Designing an antibody Fv against a glutaredoxin domain-containing protein

How does an antibody grip a surface where charged and greasy side chains lie close together? This site, on a glutaredoxin domain-containing protein from unclassified Chloroflexota, mixes carboxylates, which are costly to strip of water, with hydrocarbon, which favors burial.

Target sequence: MTLVLYHRIADAECAAVRRIIVERGLKPRIDFQNVLTDAAEAFAAHGGERVPALWDGESLHQGRAAVLDALDGIR

Starting Fv: VH: QVQLKQSDAELVKPGASVKISCKASGYTSKKIFIHWVKQKPEQGLDWIGYILISKGEAKYNEKFKDKVTLTADKSSSTASMHLNSLTSEDSAVYFCKRAIPPDTYWGQGTTLTVSS VL: DILMTQSHKFMSTSVGDRVSITCKASQDIGRSVAWYQQKPGRSPKVLIYSASNRATGVPDRFTGSGSGTDFTLTISNVQSEDLTDYFCQQYYDVPPTFGVGTKLELK

This is the structural model for those sequences.
Amino acid sequence: MTLVLYHRIADAECAAVRRIIVERGLKPRIDFQNVLTDAAEAFAAHGGERVPALWDGESLHQGRAAVLDALDGIR
Amino acid sequence: QVQLKQSDAELVKPGASVKISCKASGYTSKKIFIHWVKQKPEQGLDWIGYILISKGEAKYNEKFKDKVTLTADKSSSTASMHLNSLTSEDSAVYFCKRAIPPDTYWGQGTTLTVSS
Amino acid sequence: DILMTQSHKFMSTSVGDRVSITCKASQDIGRSVAWYQQKPGRSPKVLIYSASNRATGVPDRFTGSGSGTDFTLTISNVQSEDLTDYFCQQYYDVPPTFGVGTKLELK
Repeated sequence: MTLVLYHRIADAECAAVRRIIVERGLKPRIDFQNVLTDAAEAFAAHGGERVPALWDGESLHQGRAAVLDALDGIR
Repeated sequence: QVQLKQSDAELVKPGASVKISCKASGYTSKKIFIHWVKQKPEQGLDWIGYILISKGEAKYNEKFKDKVTLTADKSSSTASMHLNSLTSEDSAVYFCKRAIPPDTYWGQGTTLTVSS
Repeated sequence: DILMTQSHKFMSTSVGDRVSITCKASQDIGRSVAWYQQKPGRSPKVLIYSASNRATGVPDRFTGSGSGTDFTLTISNVQSEDLTDYFCQQYYDVPPTFGVGTKLELK
């Protein structure tokens, strides 16, 4: 199971979420897809409107708070 | 059936300009992003940039920003890449591509030969 | 820019063998790697994304592994149509960058 984080490098909210992902040791499990690269169309197709956004395979969790809440549910 | 059809091969003189087109069909999204990639003979691939067809908004790799201009025609779902001030270093195969994970769709490639 | 290094430009193998092609990123990119196959005169075809996920219609003999900086594409039971070029690509940061490729050829 691969989690996808839709992000931009130069975005403060994305940077905050990435730091938490690193602190929790989750970086090897998360596919970081920069919405300024190949990910742009897939992000739009998932209903993406803002970054950071986490795709868990079923739902897109958009915004820092929603992403952090979704990350709290991961073992 | 996503398809990307590129314009025919070009043979041009140094100093000229050229326009390479890529027509998208079979799309399922109103936000179509067309990426451009350069492949020189026996060398790797370089990402040039992308354009969002519906808005004509483009993002460029810094190394190509003075060489390349990307445009789009929304009504025909066609992206175009304009290369200026051509030199032999611009001789390459140019691909357009569209990424809809898990898949990536590529045009057939357009060979540009810059020769005196 | 993130540099993607494929240390072997050429690798020799035989039909039926198992071969592994490697790619190293110049920084930790998590799982943000794709692998492509390209036959002469043809467009690239994506094989693997997210380091280990097969794209639609890609045979099970193609597997991807690795995370962080070291990534591997493994082809089990090599077929004659597999004797072509393979390259990795990172999509962690802009610009996305590619390895120069590894040509798989008949021993």

Binder residues carry VH or VL, residues without a prefix are the target's, and numbering is sequential along each chain. Every structure and binding outcome here is predicted by computer, not measured. Each variant is made from, and compared with, the parent: the best design so far.

1. Would VH A99L hurt binding? Prediction: Yes, badly. VH Ala99 in CDR-H3 rests against Asp38, and with leucine the model finds no reliable way to dock the Fv. The likely inference is that there is little room beyond a methyl group. The parent stays.

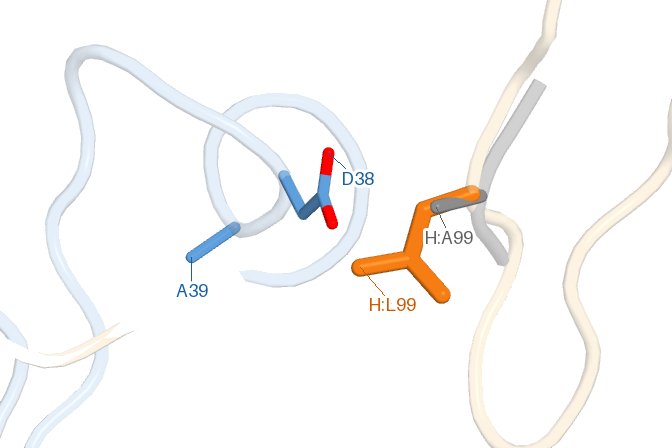
VH A99L beside Asp38 and Ala39, with the old side chain gray, the new one orange and target residues blue. Each close-up shows one of several predicted models, with close polar atoms joined by dashes; the text counts only contacts that most of the models share.

2. Is VH P101L an improvement on the parent? Prediction: Yes, an improvement. In CDR-H3, proline touches Ala42, whereas leucine lies against Asp38; elsewhere, VL Arg31 leaves Arg29. Trading a rigid ring for a longer, flexible side chain may let the loop settle better. This variant becomes the parent.

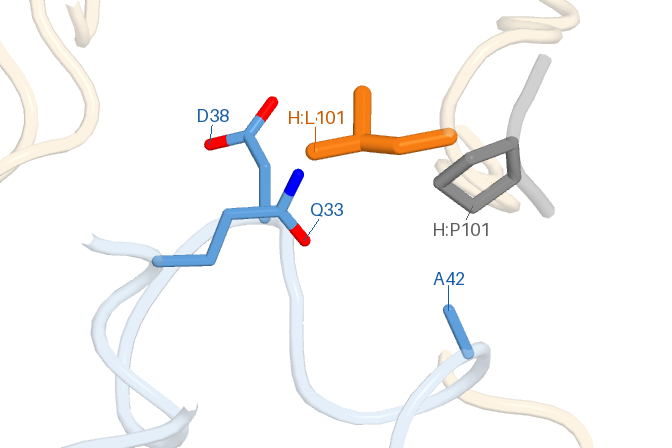
VH P101L with Gln33, Asp38 and Ala42.

3. Is VH R98H tolerated without loss of affinity? Prediction: No, much affinity is lost. The CDR-H3 arginine forms a salt bridge with helical Glu41. Histidine, shorter and mostly neutral, still touches and hydrogen-bonds to Glu41, but that is apparently a poor substitute for pairing charges. VH Leu101 also slips off Asp38. We keep arginine.

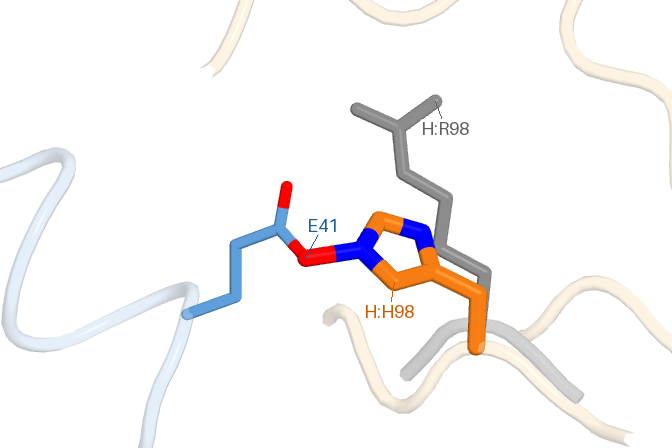
VH R98H with Glu41.

4. What is the expected effect of VH F33M? Prediction: Greatly diminished binding. VH Phe33 in CDR-H1 covers Ala40 and Glu41, and its backbone hydrogen-bonds to Glu41. Methionine only grazes Val35 and Glu41, and VH Lys31 loses Ala44. A flexible chain seems unable to replace a broad ring against this helix, so phenylalanine stays.

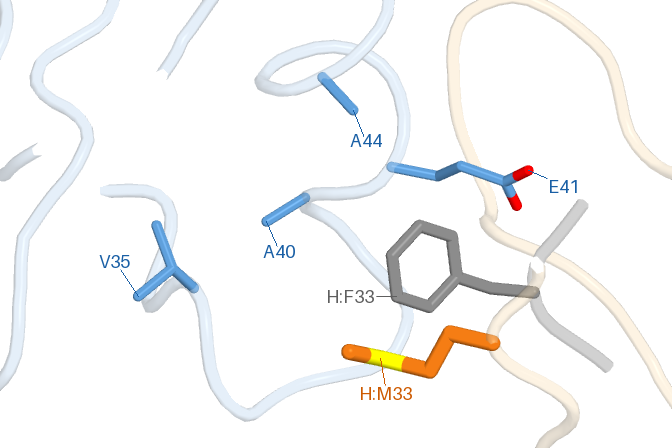
VH F33M with Val35, Ala40, Glu41 and Ala44.

5. Does VH H35T strengthen or weaken binding? Prediction: It weakens it. The CDR-H1 histidine only brushes Thr37 and Asp38, while threonine and VH Trp47 both gain hydrogen bonds to Asp38. However, VL Gln89 loses its bond to Asp38, VL Tyr91 its backbone bond to Thr37, and VH Lys31 its contact with Ala44. The new bonds seem not to repay that rearrangement, and histidine stays.

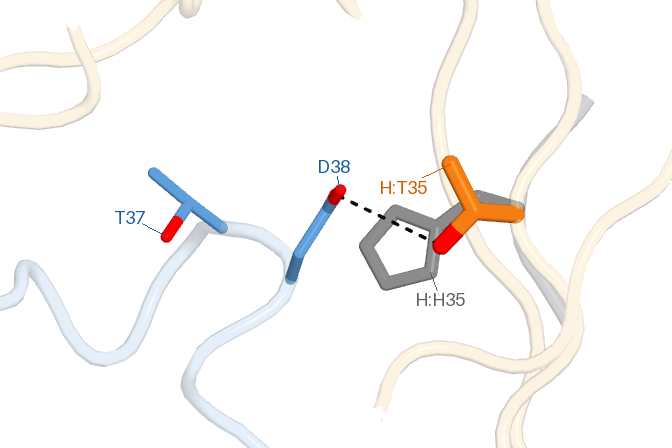
VH H35T with Thr37 and Asp38.

6. Would VL Y92L hurt the Fv's hold on the target? Prediction: Yes, severely. VL Tyr92 in CDR-L3 spans His7, Ile9 and Phe32. Leucine keeps the backbone hydrogen bond to Asn34 but reaches only Ile9, suggesting that this partly aromatic patch needs a wide, flat partner. The parent is unchanged.

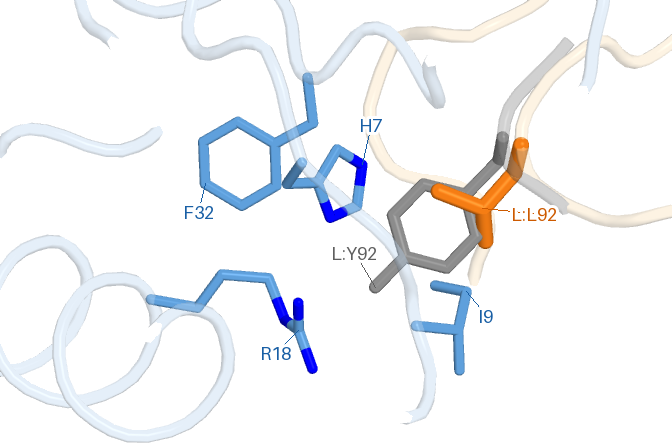
VL Y92L with His7, Ile9, Arg18 and Phe32.

7. Does VH F33L improve on the parent? Prediction: No, it is a long step backward. Leucine retains Ala40 but gives up both the packing and the backbone bond at Glu41, although VH His35 gains a bond to the Thr37 backbone. As with methionine, being hydrophobic seems insufficient without the ring's shape. We keep phenylalanine.

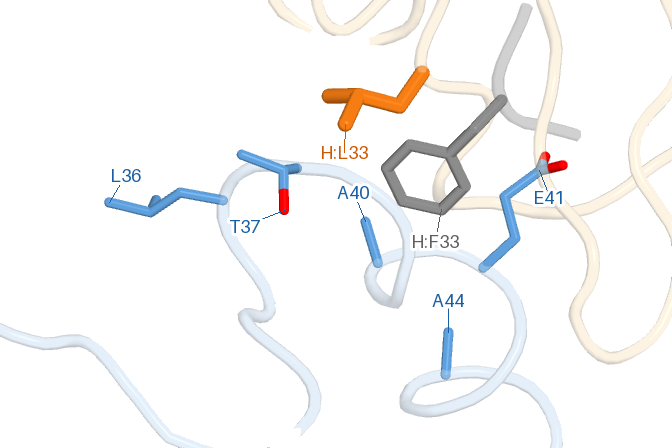
VH F33L with Leu36, Thr37, Ala40, Glu41 and Ala44.

8. Is VH I53L tolerated without loss of affinity? Prediction: Yes, and affinity even improves. Neither isomer makes a lasting contact with the target from this CDR-H2 position, so the contacts do not explain the gain. The leucine is carried forward.

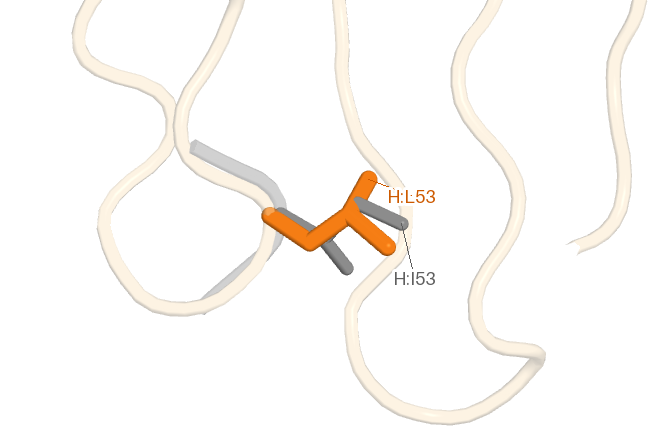
VH I53L, with no target residue close enough to be drawn.

9. What should we expect of VH K97R? Prediction: Sharply diminished binding. Lysine and arginine both form a salt bridge from CDR-H3 to Asp38. Yet with arginine, two other hydrogen bonds disappear: VH Ser29 to Glu41 and VL Arg31 to Thr2. The bulkier guanidinium may hold the salt bridge only by shifting the fit. Lysine stays.

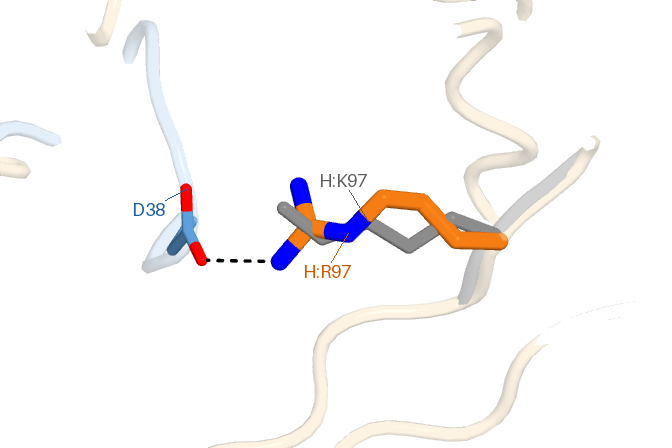
VH K97R with Asp38.

10. Does VL Y91L strengthen or weaken binding? Prediction: It strengthens it. The CDR-L3 tyrosine hydrogen-bonds to Asp31, touches Asp31, Gln33 and Asp38, and makes backbone bonds to Asn34 and Thr37. Leucine keeps the Thr37 bond and nestles against Thr37 and Asp38. Other hydrogen bonds go too, including VL Ser32 to Asp31 and VL Gln89 to Asp38. The contacts hardly explain a gain, though a compact side chain may suit this target loop better. This is the new parent.

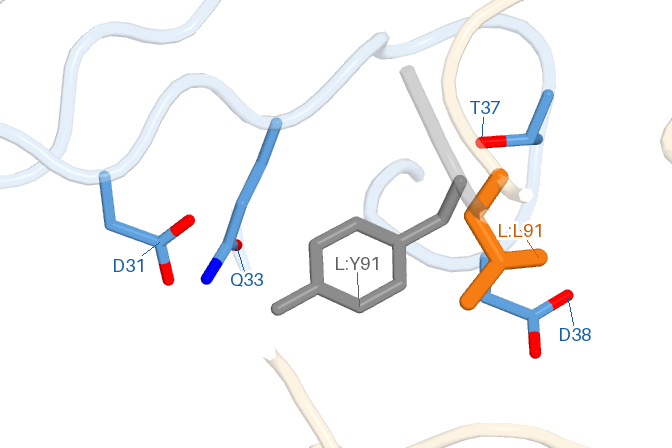
VL Y91L with Asp31, Gln33, Thr37 and Asp38.

11. Would VH Y50I hurt binding? Prediction: No, likely no real effect. The CDR-H2 tyrosine leans on Leu36, while isoleucine lightly touches Leu36, Thr37 and Ala40. This ring appears replaceable, but with nothing gained, tyrosine stays.

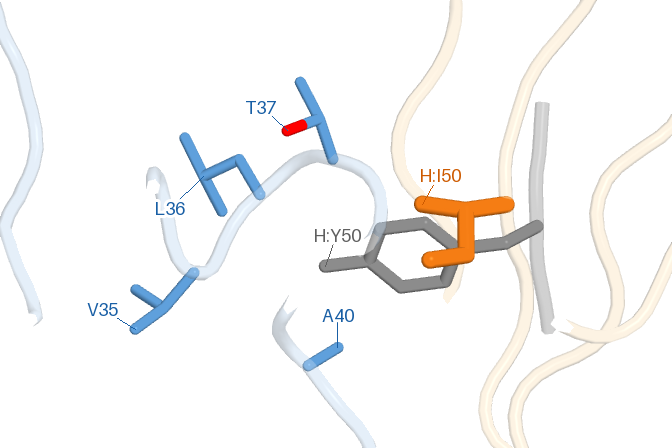
VH Y50I with Val35, Leu36, Thr37 and Ala40.

12. Is VH S29T an improvement on the parent? Prediction: No, roughly equal. Serine in CDR-H1 now only skims Glu41, and threonine hydrogen-bonds to it. Such a bond may do little more than replace one to water. We keep serine.

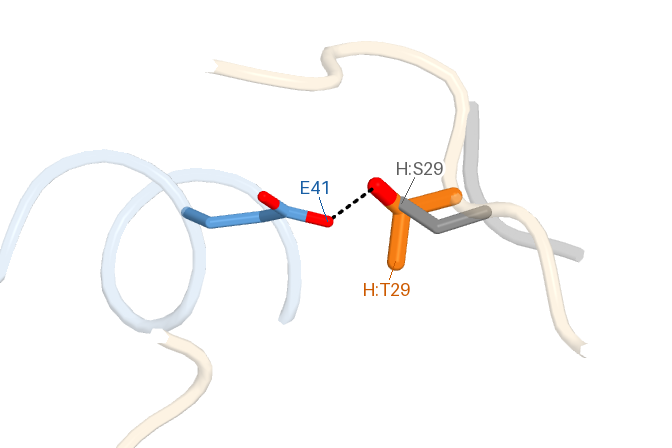
VH S29T with Glu41.

13. Is VH K31W tolerated without loss of affinity? Prediction: Yes, with affinity about unchanged. Lysine and tryptophan both reach from CDR-H1 to Ala44, although the variant loses the VH Phe33 backbone bond to Glu41. A lone alanine probably offers a large ring little extra to cover. Lysine stays.

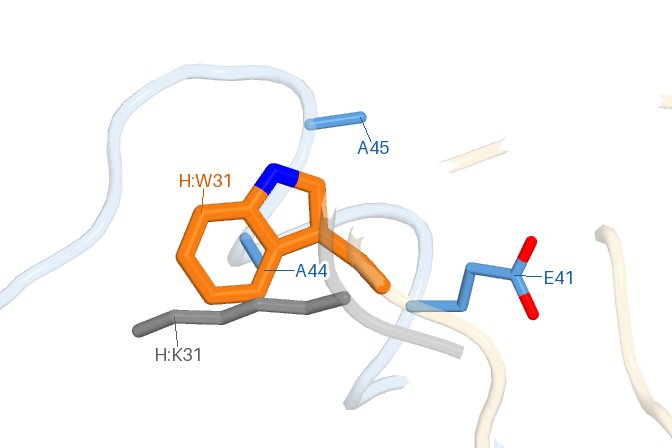
VH K31W with Glu41, Ala44 and Ala45.

14. What is the expected effect of VL Y92W? Prediction: Enhanced binding. In the current parent, the tyrosine side chain packs only against Ile9. Tryptophan spreads over His7, Ile9, Arg18 and Phe32 while preserving the backbone bond to Asn34. Together with the leucine result, this suggests that the patch rewards aromatic area. Tryptophan joins the parent.

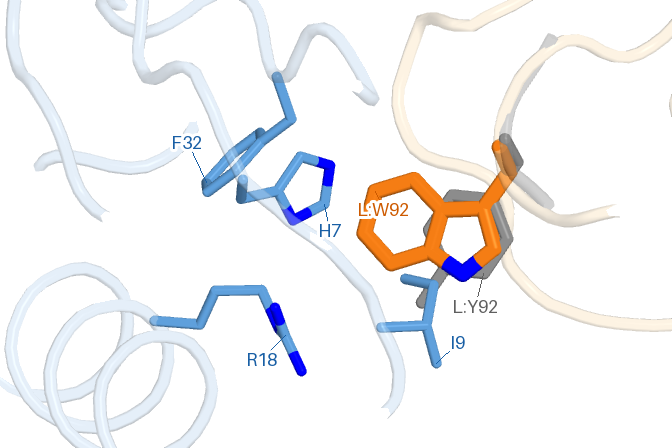
VL Y92W with His7, Ile9, Arg18 and Phe32.

15. On this parent, does VH A99L strengthen or weaken binding? Prediction: It weakens it greatly. This time leucine does sit against Asp38, as alanine does, but VH Lys97 loses its salt bridge to Asp38 and VH His35 leaves Thr37. Crowding is again the likely cause, and alanine stays.

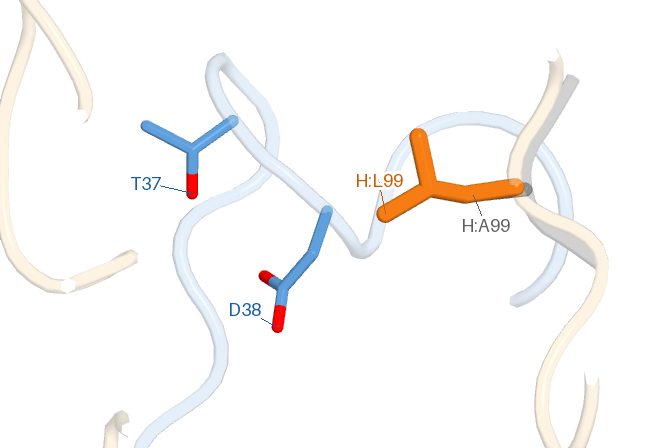
VH A99L with Thr37 and Asp38.

16. Would VH K97E hurt binding? Prediction: Yes, it should. The salt bridge to Asp38 gives way to two neighboring negative charges, which presumably repel. Since arginine also loses ground here, both charge and shape seem to matter. We keep lysine.

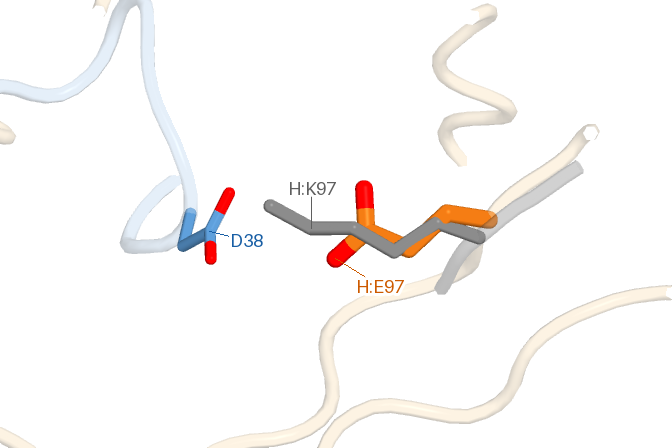
VH K97E with Asp38.

17. Does VH K31I improve on the parent? Prediction: No, the two are about level. Isoleucine rests on Ala44, just as lysine and tryptophan do, so this contact appears to need some hydrocarbon but no particular charge or shape. The parent stands.

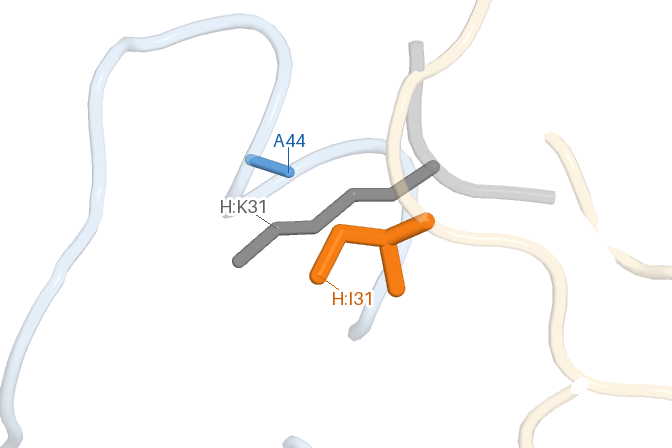
VH K31I with Ala44.

The best design overall carries VH I53L + VH P101L + VL Y91L + VL Y92W. It is predicted to bind far better than the starting Fv, with a confidently modelled interface.

Final Fv: VH: QVQLKQSDAELVKPGASVKISCKASGYTSKKIFIHWVKQKPEQGLDWIGYILLSKGEAKYNEKFKDKVTLTADKSSSTASMHLNSLTSEDSAVYFCKRAILPDTYWGQGTTLTVSS VL: DILMTQSHKFMSTSVGDRVSITCKASQDIGRSVAWYQQKPGRSPKVLIYSASNRATGVPDRFTGSGSGTDFTLTISNVQSEDLTDYFCQQLWDVPPTFGVGTKLELK

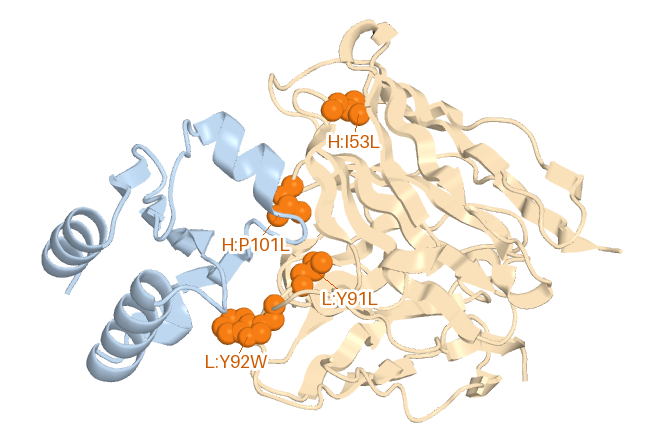
The final complex, with the target pale blue, the binder pale orange and the side chains that differ from the start as orange spheres.

So what does this target want? The predictions favor a positive partner for each of two carboxylates: VH Lys97 for Asp38 and VH Arg98 for Glu41. They favor aromatic rings in two places, VH Phe33 over Ala40 and Glu41, and VL Trp92 across His7, Ile9, Arg18 and Phe32. Around the loop bearing Thr37 and Asp38, they prefer a small VH Ala99, VH His35 and an aliphatic VL Leu91. Leucine also helps at VH 53 and 101, though neither has a clear target contact in the final model. VH 29, 31 and 50 accept the replacements tried without benefit.

The predictions argue against bulk at VH 99, arginine or glutamate at VH 97, histidine at VH 98, and losing the ring at VH 33 or VL 92. They also caution against chasing hydrogen bonds for their own sake, since fit appears to matter more at this site.